Engineer: The target is an RNA-binding protein from Mycobacteriaceae: MTDLSRRTHPASRRVIDLATGILMGLRGCSEQEAFNDLVATMHETGSGPDTLAQALIDLVTGSPATSPHHAEAIRQWGRLLPDRATYQSH

The starting design is a nanobody: QVKLEESGGGLVQAGRSLRLSCAASEHIDPGAIMGWFRQAPGKERESVAVIYGYRSLTSYADSVKGRFTISRDNAKKTLYLQMNSLKPEDTAVYYCAADDDDSGEFSSWGQGTQVTVSS

Computed backbone of the complex, before any changes:
Amino acid sequence: MTDLSRRTHPASRRVIDLATGILMGLRGCSEQEAFNDLVATMHETGSGPDTLAQALIDLVTGSPATSPHHAEAIRQWGRLLPDRATYQSH
Amino acid sequence: QVKLEESGGGLVQAGRSLRLSCAASEHIDPGAIMGWFRQAPGKERESVAVIYGYRSLTSYADSVKGRFTISRDNAKKTLYLQMNSLKPEDTAVYYCAADDDDSGEFSSWGQGTQVTVSS
């Protein structure tokens, strides 16, 4: 009965979807481009995408850091935040 | 923890194709992220391709874009990597991985399959 007890990853799915949506809003990019951003950051840091997604969520909500890669999230995405936003041409 | 077993590796000439398969012992939620990684001798393991099955999103390392295609067949519990236009620098042990628990990291890994590309 392993399928009946097979876990789902609601936390993983939730954080990936939220982070993707956040990046789409911050960068004005497609869902695919936002996902590419998460994965590229994974390549550079060695982190899992769920961990980085959570770090991004914490960063934009001002929540206490829960990810060991919080500093990497600041380095990768910190300049996109509204408090330090720059005007971008279309 | 799910068991992952890679197959399909081998020796091929540059310019040719291989298809790697990764069989899972149990069903893996489409919302779980799966991927292919590789490690060449003397180098660190690197991500090659990642798939987020819930939204049918894929992402590739720059070195393989346009040549490799990741896909997933949930009914067969199998992840694939189609590798076209192979180059000698693609020579590595290829690993399948899945994020199949709550850790936030890839938690299940296969033992690897060797791909060797000769010029």
């Amino acid at each position: 009965m392993t399928d009946l007890s097979r876990r789902t990853h609601p936390a993983s799915r939730r954080v990936i979807d939220l982070a993707t949506g956040i990046l789409m809003g911050l960068r004005g990019c497609s869902e695919q481009e936002a996902f590419n951003d998460l994965v590229a950051t994974m390549h550079e840091t060695g982190s899992g995408p769920d961990t980085l997604a959570q770090a991004l969520i914490d960063l934009v909500t001002g929540s206490p850091a829960t990810s060991p890669h919080h500093a990497e999230a600041i380095r990768q995405w910190g300049r996109l935040l509204p408090d330090r936003a720059t005007y971008q041409s279309h | 923890q799910v068991k992952l077993e890679e197959s399909g590796g081998g020796l091929v000439q540059a310019g040719r194709s291989l298809r790697l398969s990764c069989a899972a012992s149990e069903h893996i939620d489409p919302g779980a992220i799966m991927g292919w990684f590789r490690q060449a001798p003397g180098k660190e393991r690197e991500s090659v391709a990642v798939i987020y099955g819930y939204r049918s999103l894929t992402s590739y390392a720059d070195s393989v874009k346009g040549r490799f295609t990741i896909s997933r067949d949930n009914a067969k519990k199998t992840l694939y990597l189609q590798m076209n236009s192979l180059k000698p620098e693609d020579t590595a042990v290829y690993y399948c991985a899945a994020d199949d628990d709550d850790s936030g990291e890839f938690s299940s890994w296969g033992q690897g399959t060797q791909v060797t590309v000769s010029s």

How does it sit?

Analyst: Numbering each chain sequentially, the binder's CDR2 lies against the target's Arg13, Ile16, Asp17 and the helix around Phe35. CDR3 reaches target His9, Met42 and Pro49, while framework Ser47 meets target His43. All structures and binding outcomes here are computed predictions, not measurements.

Engineer: What happens with D29M, G104D and F106L in the binder?

Analyst: Predicted affinity decreases sharply, and the mutant has no reliable pose. Originally, Asp29 rests on target Thr8, Gly104 hydrogen-bonds to target Thr51, and Phe106 covers target Met42 and Pro49. Any of the replacements could be responsible.

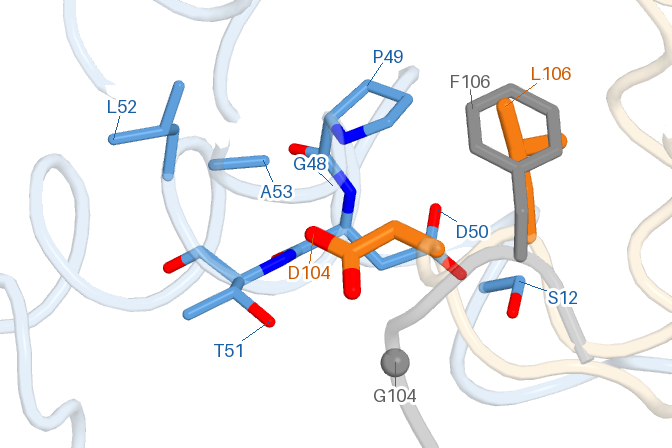
G104D and F106L are overlaid on the earlier pose near target Pro49, Asp50 and Thr51, with old side chains gray, new ones orange and target residues blue. Throughout, dashed lines are the polar contacts of just the one model drawn; the discussion ignores those that don't recur across predictions.

Engineer: And D100E with D102Y?

Analyst: This is a much poorer predicted binder, again without a trustworthy pose. In the starting design, Asp100 makes a backbone hydrogen bond with target His9, which Asp102 only grazes. Those contacts don't explain so large a loss.

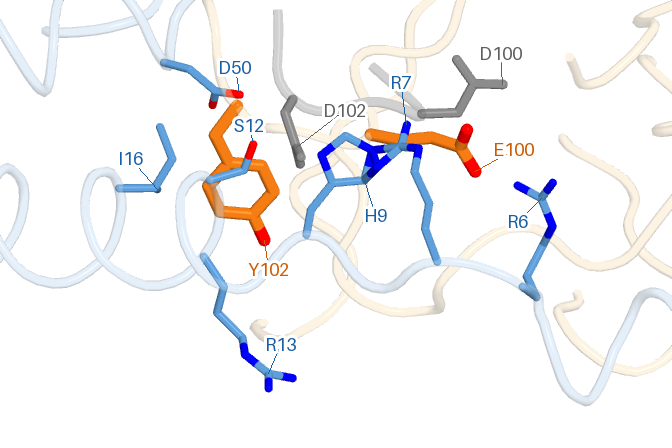
D100E and D102Y are overlaid on the earlier pose near target His9, Ser12 and Arg13.

Engineer: How about D100L and G104Q?

Analyst: Predicted affinity is essentially unchanged, so the start remains the incumbent. The replaced positions lose their hydrogen bonds to target His9 and Thr51, but binder Asp102 takes up His9 and Val50 gains target Phe35, perhaps compensating. Neither Asp100 nor Gly104 appears indispensable.

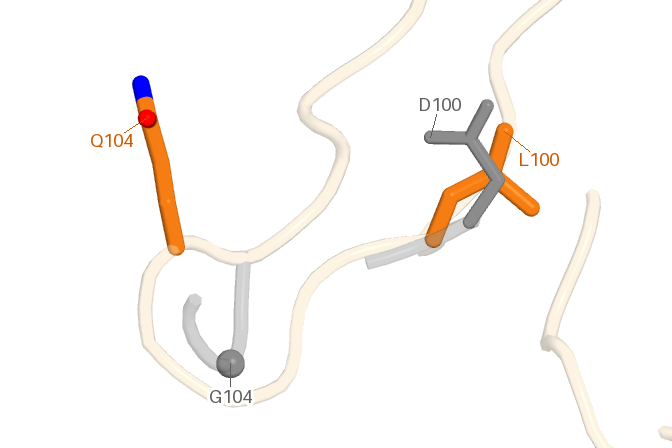
G104Q and D100L are shown with the old binder overlaid on the new pose.

Engineer: What do Y52R and L57Y do in CDR2?

Analyst: The predicted effect is strongly negative, and no convincing pose emerges. Binder Tyr52 normally lies against target Ile16 and Phe35 and hydrogen-bonds to Asp17 and the Arg13 backbone. Binder Leu57 also touches Phe35. Disturbing this nonpolar cluster is a plausible cause.

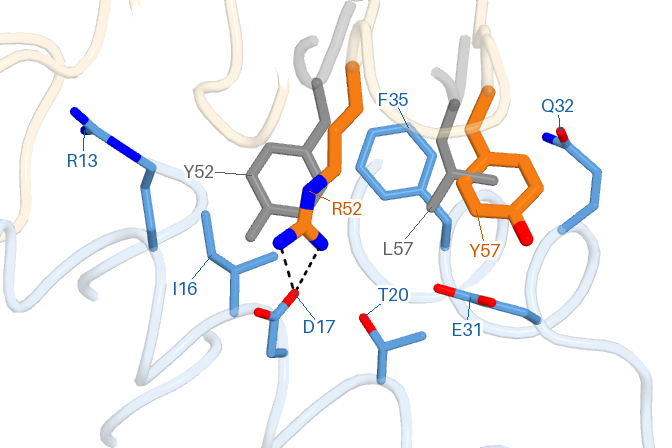
Y52R and L57Y appear with target Arg13, Ile16, Asp17 and Phe35.

Engineer: Suppose we combine E26D, Y52I and S59D.

Analyst: Predicted affinity decreases steeply, leaving the pose unresolved. Glu26 has no lasting contact to lose, but isoleucine lacks Tyr52's hydroxyl, and Asp59 puts a charge where serine meets target Phe35, Asn36 and Val39. Either could hurt.

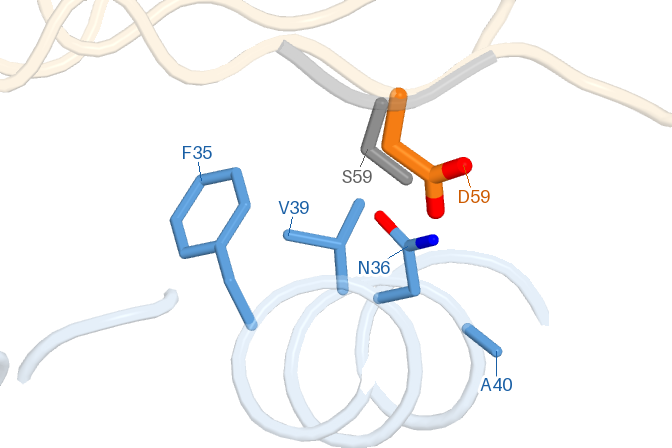
S59D appears with target Phe35, Asn36 and Val39.

Engineer: What about T58Y, D99F and F106W?

Analyst: The mutant is a better predicted binder and becomes the incumbent, in a shifted pose. Asp99 sat near the like-charged target Asp50, whereas Phe99 nestles against target Ser12, Gly48, Pro49 and Asp50. Trp106 keeps target Met42 and Pro49 and adds a hydrogen bond to the target's Ser47 backbone. Position 58 retains its backbone bond to target Gln32. Trading repulsion for packing probably helps, though no replacement can be credited alone.

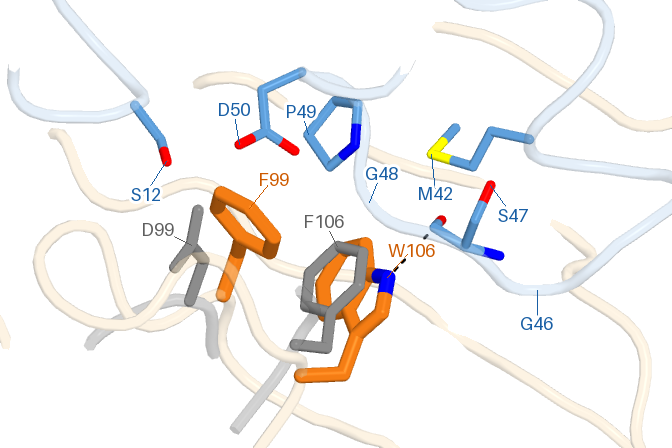
D99F and F106W appear with target Ser12, Met42, Pro49 and Asp50.

Engineer: And A32S with I33L in CDR1?

Analyst: Predicted affinity increases, and both are carried forward. Position 32 still just brushes target Arg13, and position 33 still rests on target Pro49. The gain may be indirect: binder Val50 reaches target Phe35, while Tyr52 and Ser59 add backbone hydrogen bonds with target Arg13 and His43, respectively.

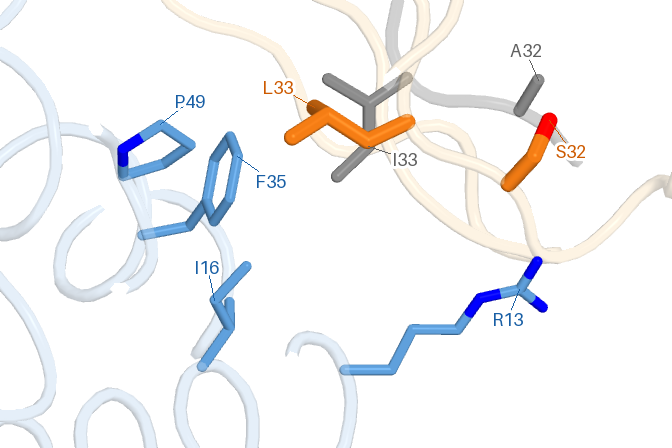
I33L and A32S appear with target Arg13, Ile16, Phe35 and Pro49.

Engineer: Does S107G matter?

Analyst: The predicted effect is neutral, and the incumbent stays. Neither serine nor glycine holds a contact with the target there.

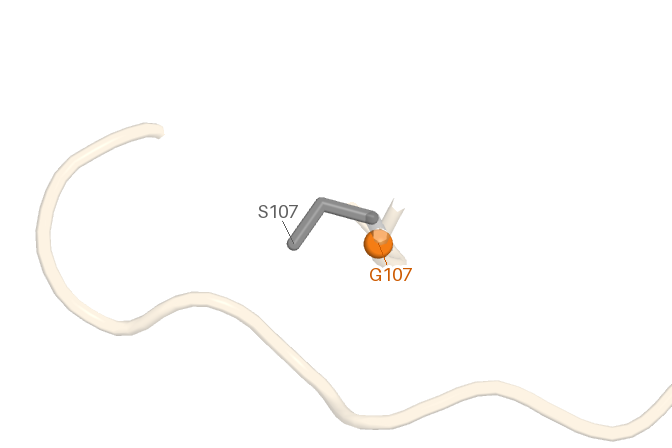
S107G is shown with no target residue close enough to draw.

Engineer: How do G31S, L57Y and Y58T fare?

Analyst: They make a far poorer predicted binder. Ser31 touches target Arg13 but loses glycine's backbone hydrogen bond to it. Tyr57 gains target Thr20 and a hydrogen bond to Glu31, yet neither it nor Thr58 keeps the packing that Leu57 and Tyr58 have on target Gln32. Hydrogen bonds with target His43 also disappear. These losses may outweigh the gains.

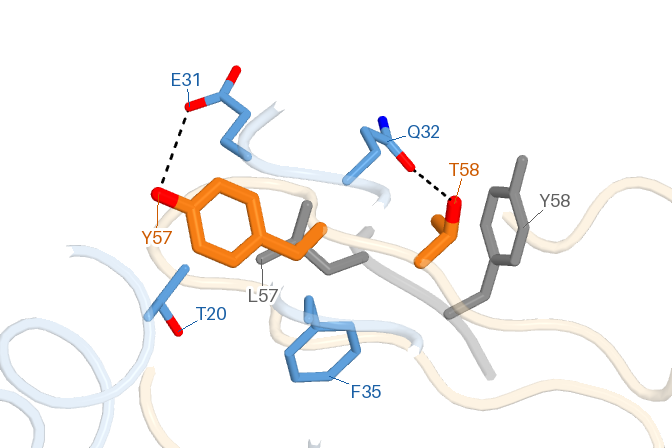
L57Y and Y58T appear with target Thr20, Glu31, Gln32 and Phe35.

Engineer: And Y58W by itself?

Analyst: Predicted affinity decreases. Tryptophan preserves both the backbone bond and the packing with target Gln32, but neighboring binder Ser59 loses target Asn36 and its backbone bond with His43. The larger ring may nudge that stretch out of place.

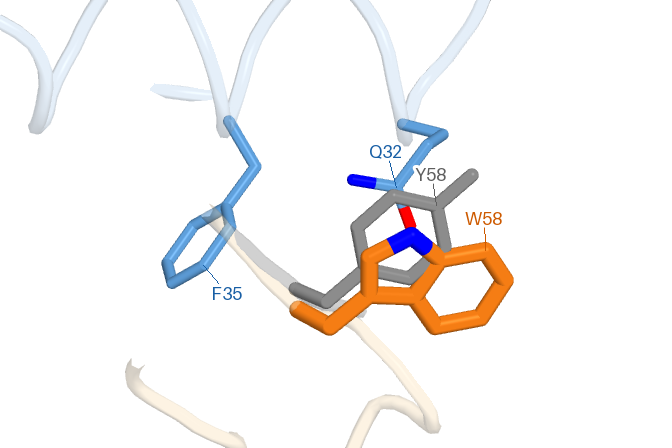
Y58W appears with target Gln32 and Phe35.

Engineer: What follows from D29L and F99E?

Analyst: A large negative predicted effect. Asp29 forms a salt bridge with target Arg13 in the incumbent, and leucine lets go. Glu99 hydrogen-bonds to target Ser12 but abandons the ring's packing on Pro49 and Asp50, and returns an acid to that neighborhood. Both replacements plausibly contribute.

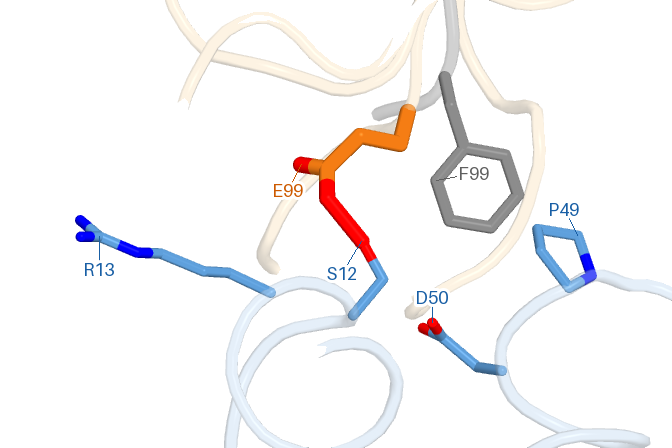
F99E appears with target Ser12, Pro49 and Asp50.

Engineer: What if the only replacement is S59G?

Analyst: That mutant is a poorer predicted binder. Serine hydrogen-bonds to target Asn36 and His43, whereas glycine merely skims the helix. New contacts with His43 from binder Glu46 and Ser47 don't make up the difference, suggesting that the small hydroxyl side chain matters.

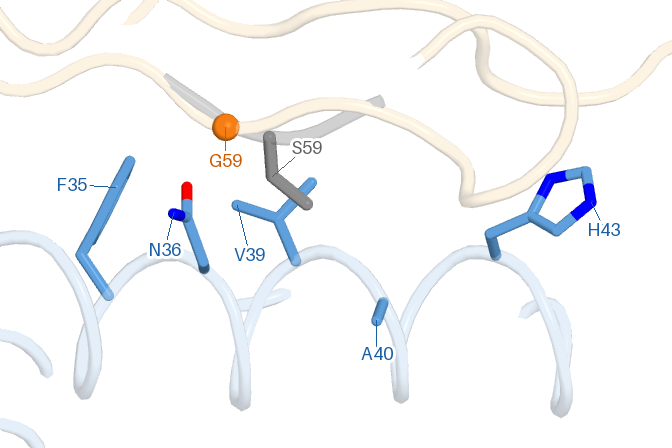
S59G appears with target Phe35, Asn36, Val39 and His43.

Engineer: How about V50K with D101Q?

Analyst: Predicted affinity decreases greatly, and the pose cannot be placed reliably. Lysine brings a charge to where Val50 meets the nonpolar target Phe35 and Met42. Glutamine removes the charge behind Asp101's salt bridge with target Arg13. Either could be costly.

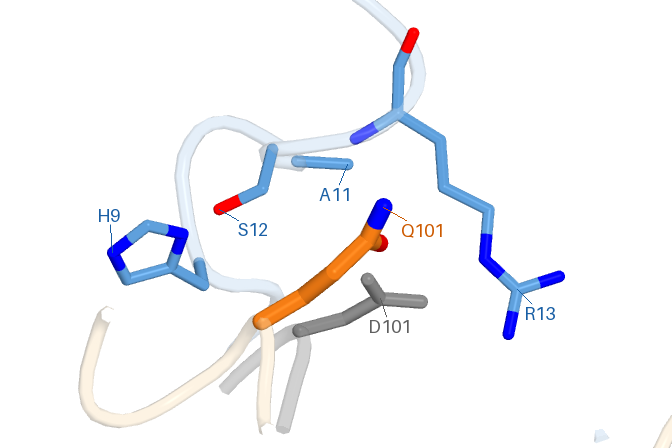
D101Q is overlaid on the earlier pose near target His9, Ser12 and Arg13.

Engineer: And G31P with Y58Q?

Analyst: The predicted effect is heavily negative. Proline, which has no backbone NH, loses Gly31's hydrogen bond with target Arg13, and binder Asp29's salt bridge goes too. Gln58 keeps the backbone bond to target Gln32 but not the packing, while binder Ser59 releases target Asn36. The cost may be spread over both loops.

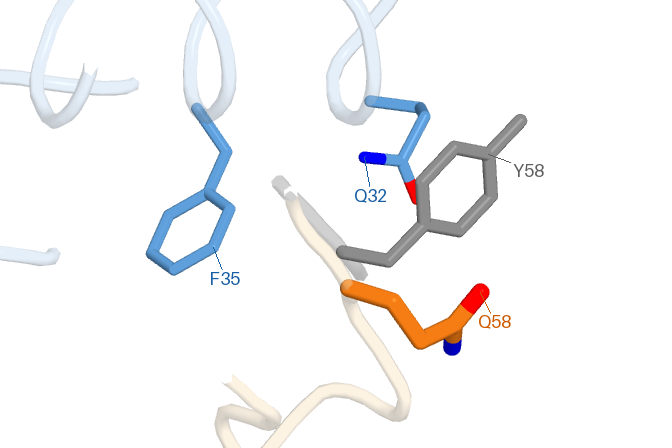
Y58Q appears with target Gln32 and Phe35.

Engineer: What comes of V50Y, Y58L and F99M?

Analyst: A much poorer predicted binder, with a shifted pose. Tyr50 keeps target Met42 but swaps Phe35 for Val39. Leu58 no longer packs against target Gln32, and Met99 holds only target Pro49. Binder Ser59 and Ala61 lose target His43. Hydrophobicity alone seems insufficient without the matching shape.

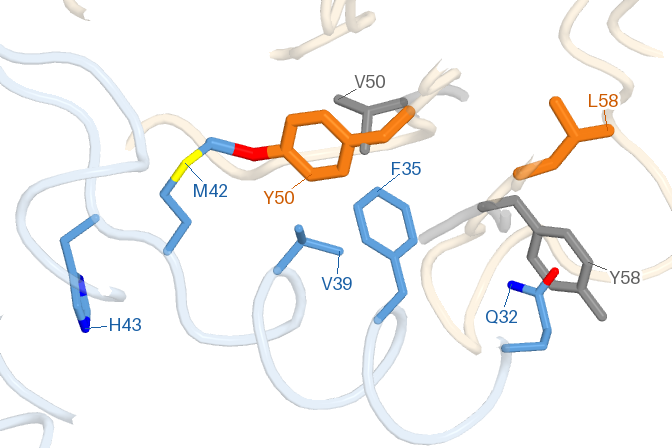
V50Y and Y58L appear with target Gln32, Phe35, Val39 and Met42.

Engineer: And Y54I?

Analyst: Predicted affinity increases, making this the incumbent. Neither side chain has a persistent target contact in these poses, so there is no direct explanation. Binder Arg55 now leans on target Glu31 and Asp101 on target Ser12, hinting at subtly reseated loops.

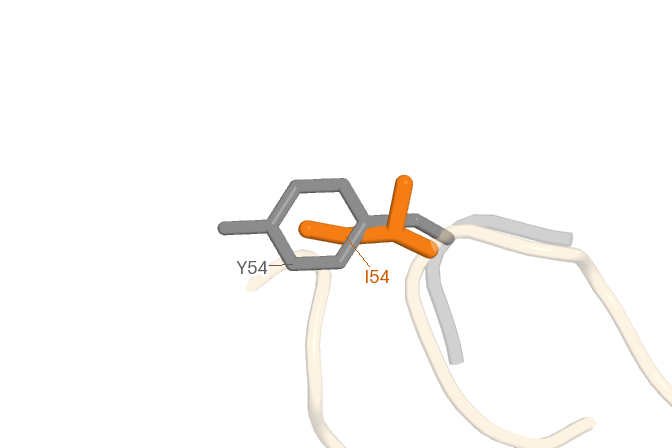
Y54I is shown with no target residue close enough to draw.

Engineer: What about V50L and R55K?

Analyst: The predicted effect is negative. Leu50 keeps target Met42 and reaches Val39 and His43, but leaves Phe35. Lys55 preserves the salt bridge with target Glu31 without arginine's packing, and binder Asp101 stops packing against target Arg13. Even conservative replacements seem able to loosen the fit.

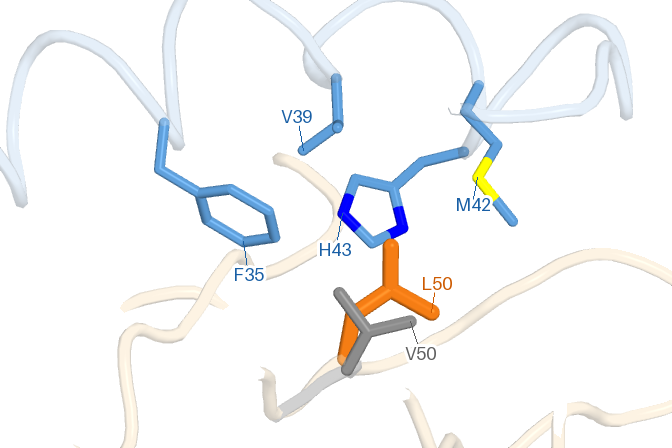
V50L appears with target Phe35, Val39, Met42 and His43.

Engineer: Which design comes out best overall?

Analyst: The one carrying A32S, I33L, Y54I, T58Y, D99F and F106W. It is a far better predicted binder than the start, with a confidently modelled interface: QVKLEESGGGLVQAGRSLRLSCAASEHIDPGSLMGWFRQAPGKERESVAVIYGIRSLYSYADSVKGRFTISRDNAKKTLYLQMNSLKPEDTAVYYCAAFDDDSGEWSSWGQGTQVTVSS

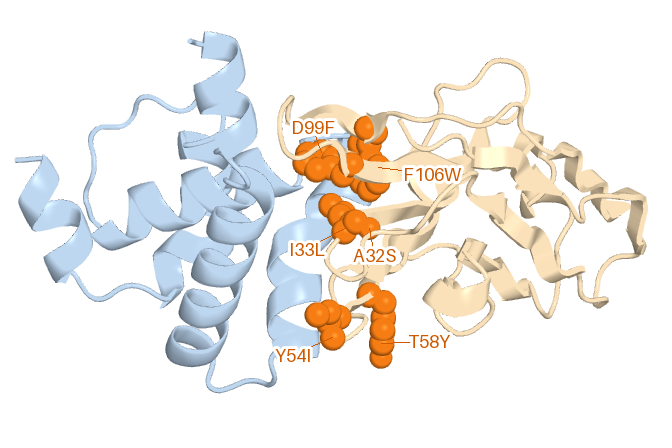
The whole final complex shows the target in pale blue and the binder in pale orange, with side chains that differ from the start as orange spheres.

Engineer: So what does this target want from a binder?

Analyst: The predictions favor a nonpolar center with matched polar contacts around it. Binder Val50, Tyr52 and Leu57 surround target Phe35, with Tyr52 also bonding to target Asp17. Leu33 and Phe99 cover target Pro49, and Trp106 covers target Met42. Acids at binder positions 29 and 101 pair with target Arg13, and Arg55 with target Glu31. Tyrosine suits position 58, against target Gln32, better than tryptophan does. Serine suits position 59, bonding to target Asn36 and His43, and the non-contacting position 54 prefers isoleucine to tyrosine.

The predictions argue against stripping Ser59's side chain. More tentatively, since these replacements come in groups, they discourage replacing Gly31 or Tyr52, putting bulk or charge at position 50, removing the acids facing target Arg13, or placing an acid at position 99 beside target Asp50.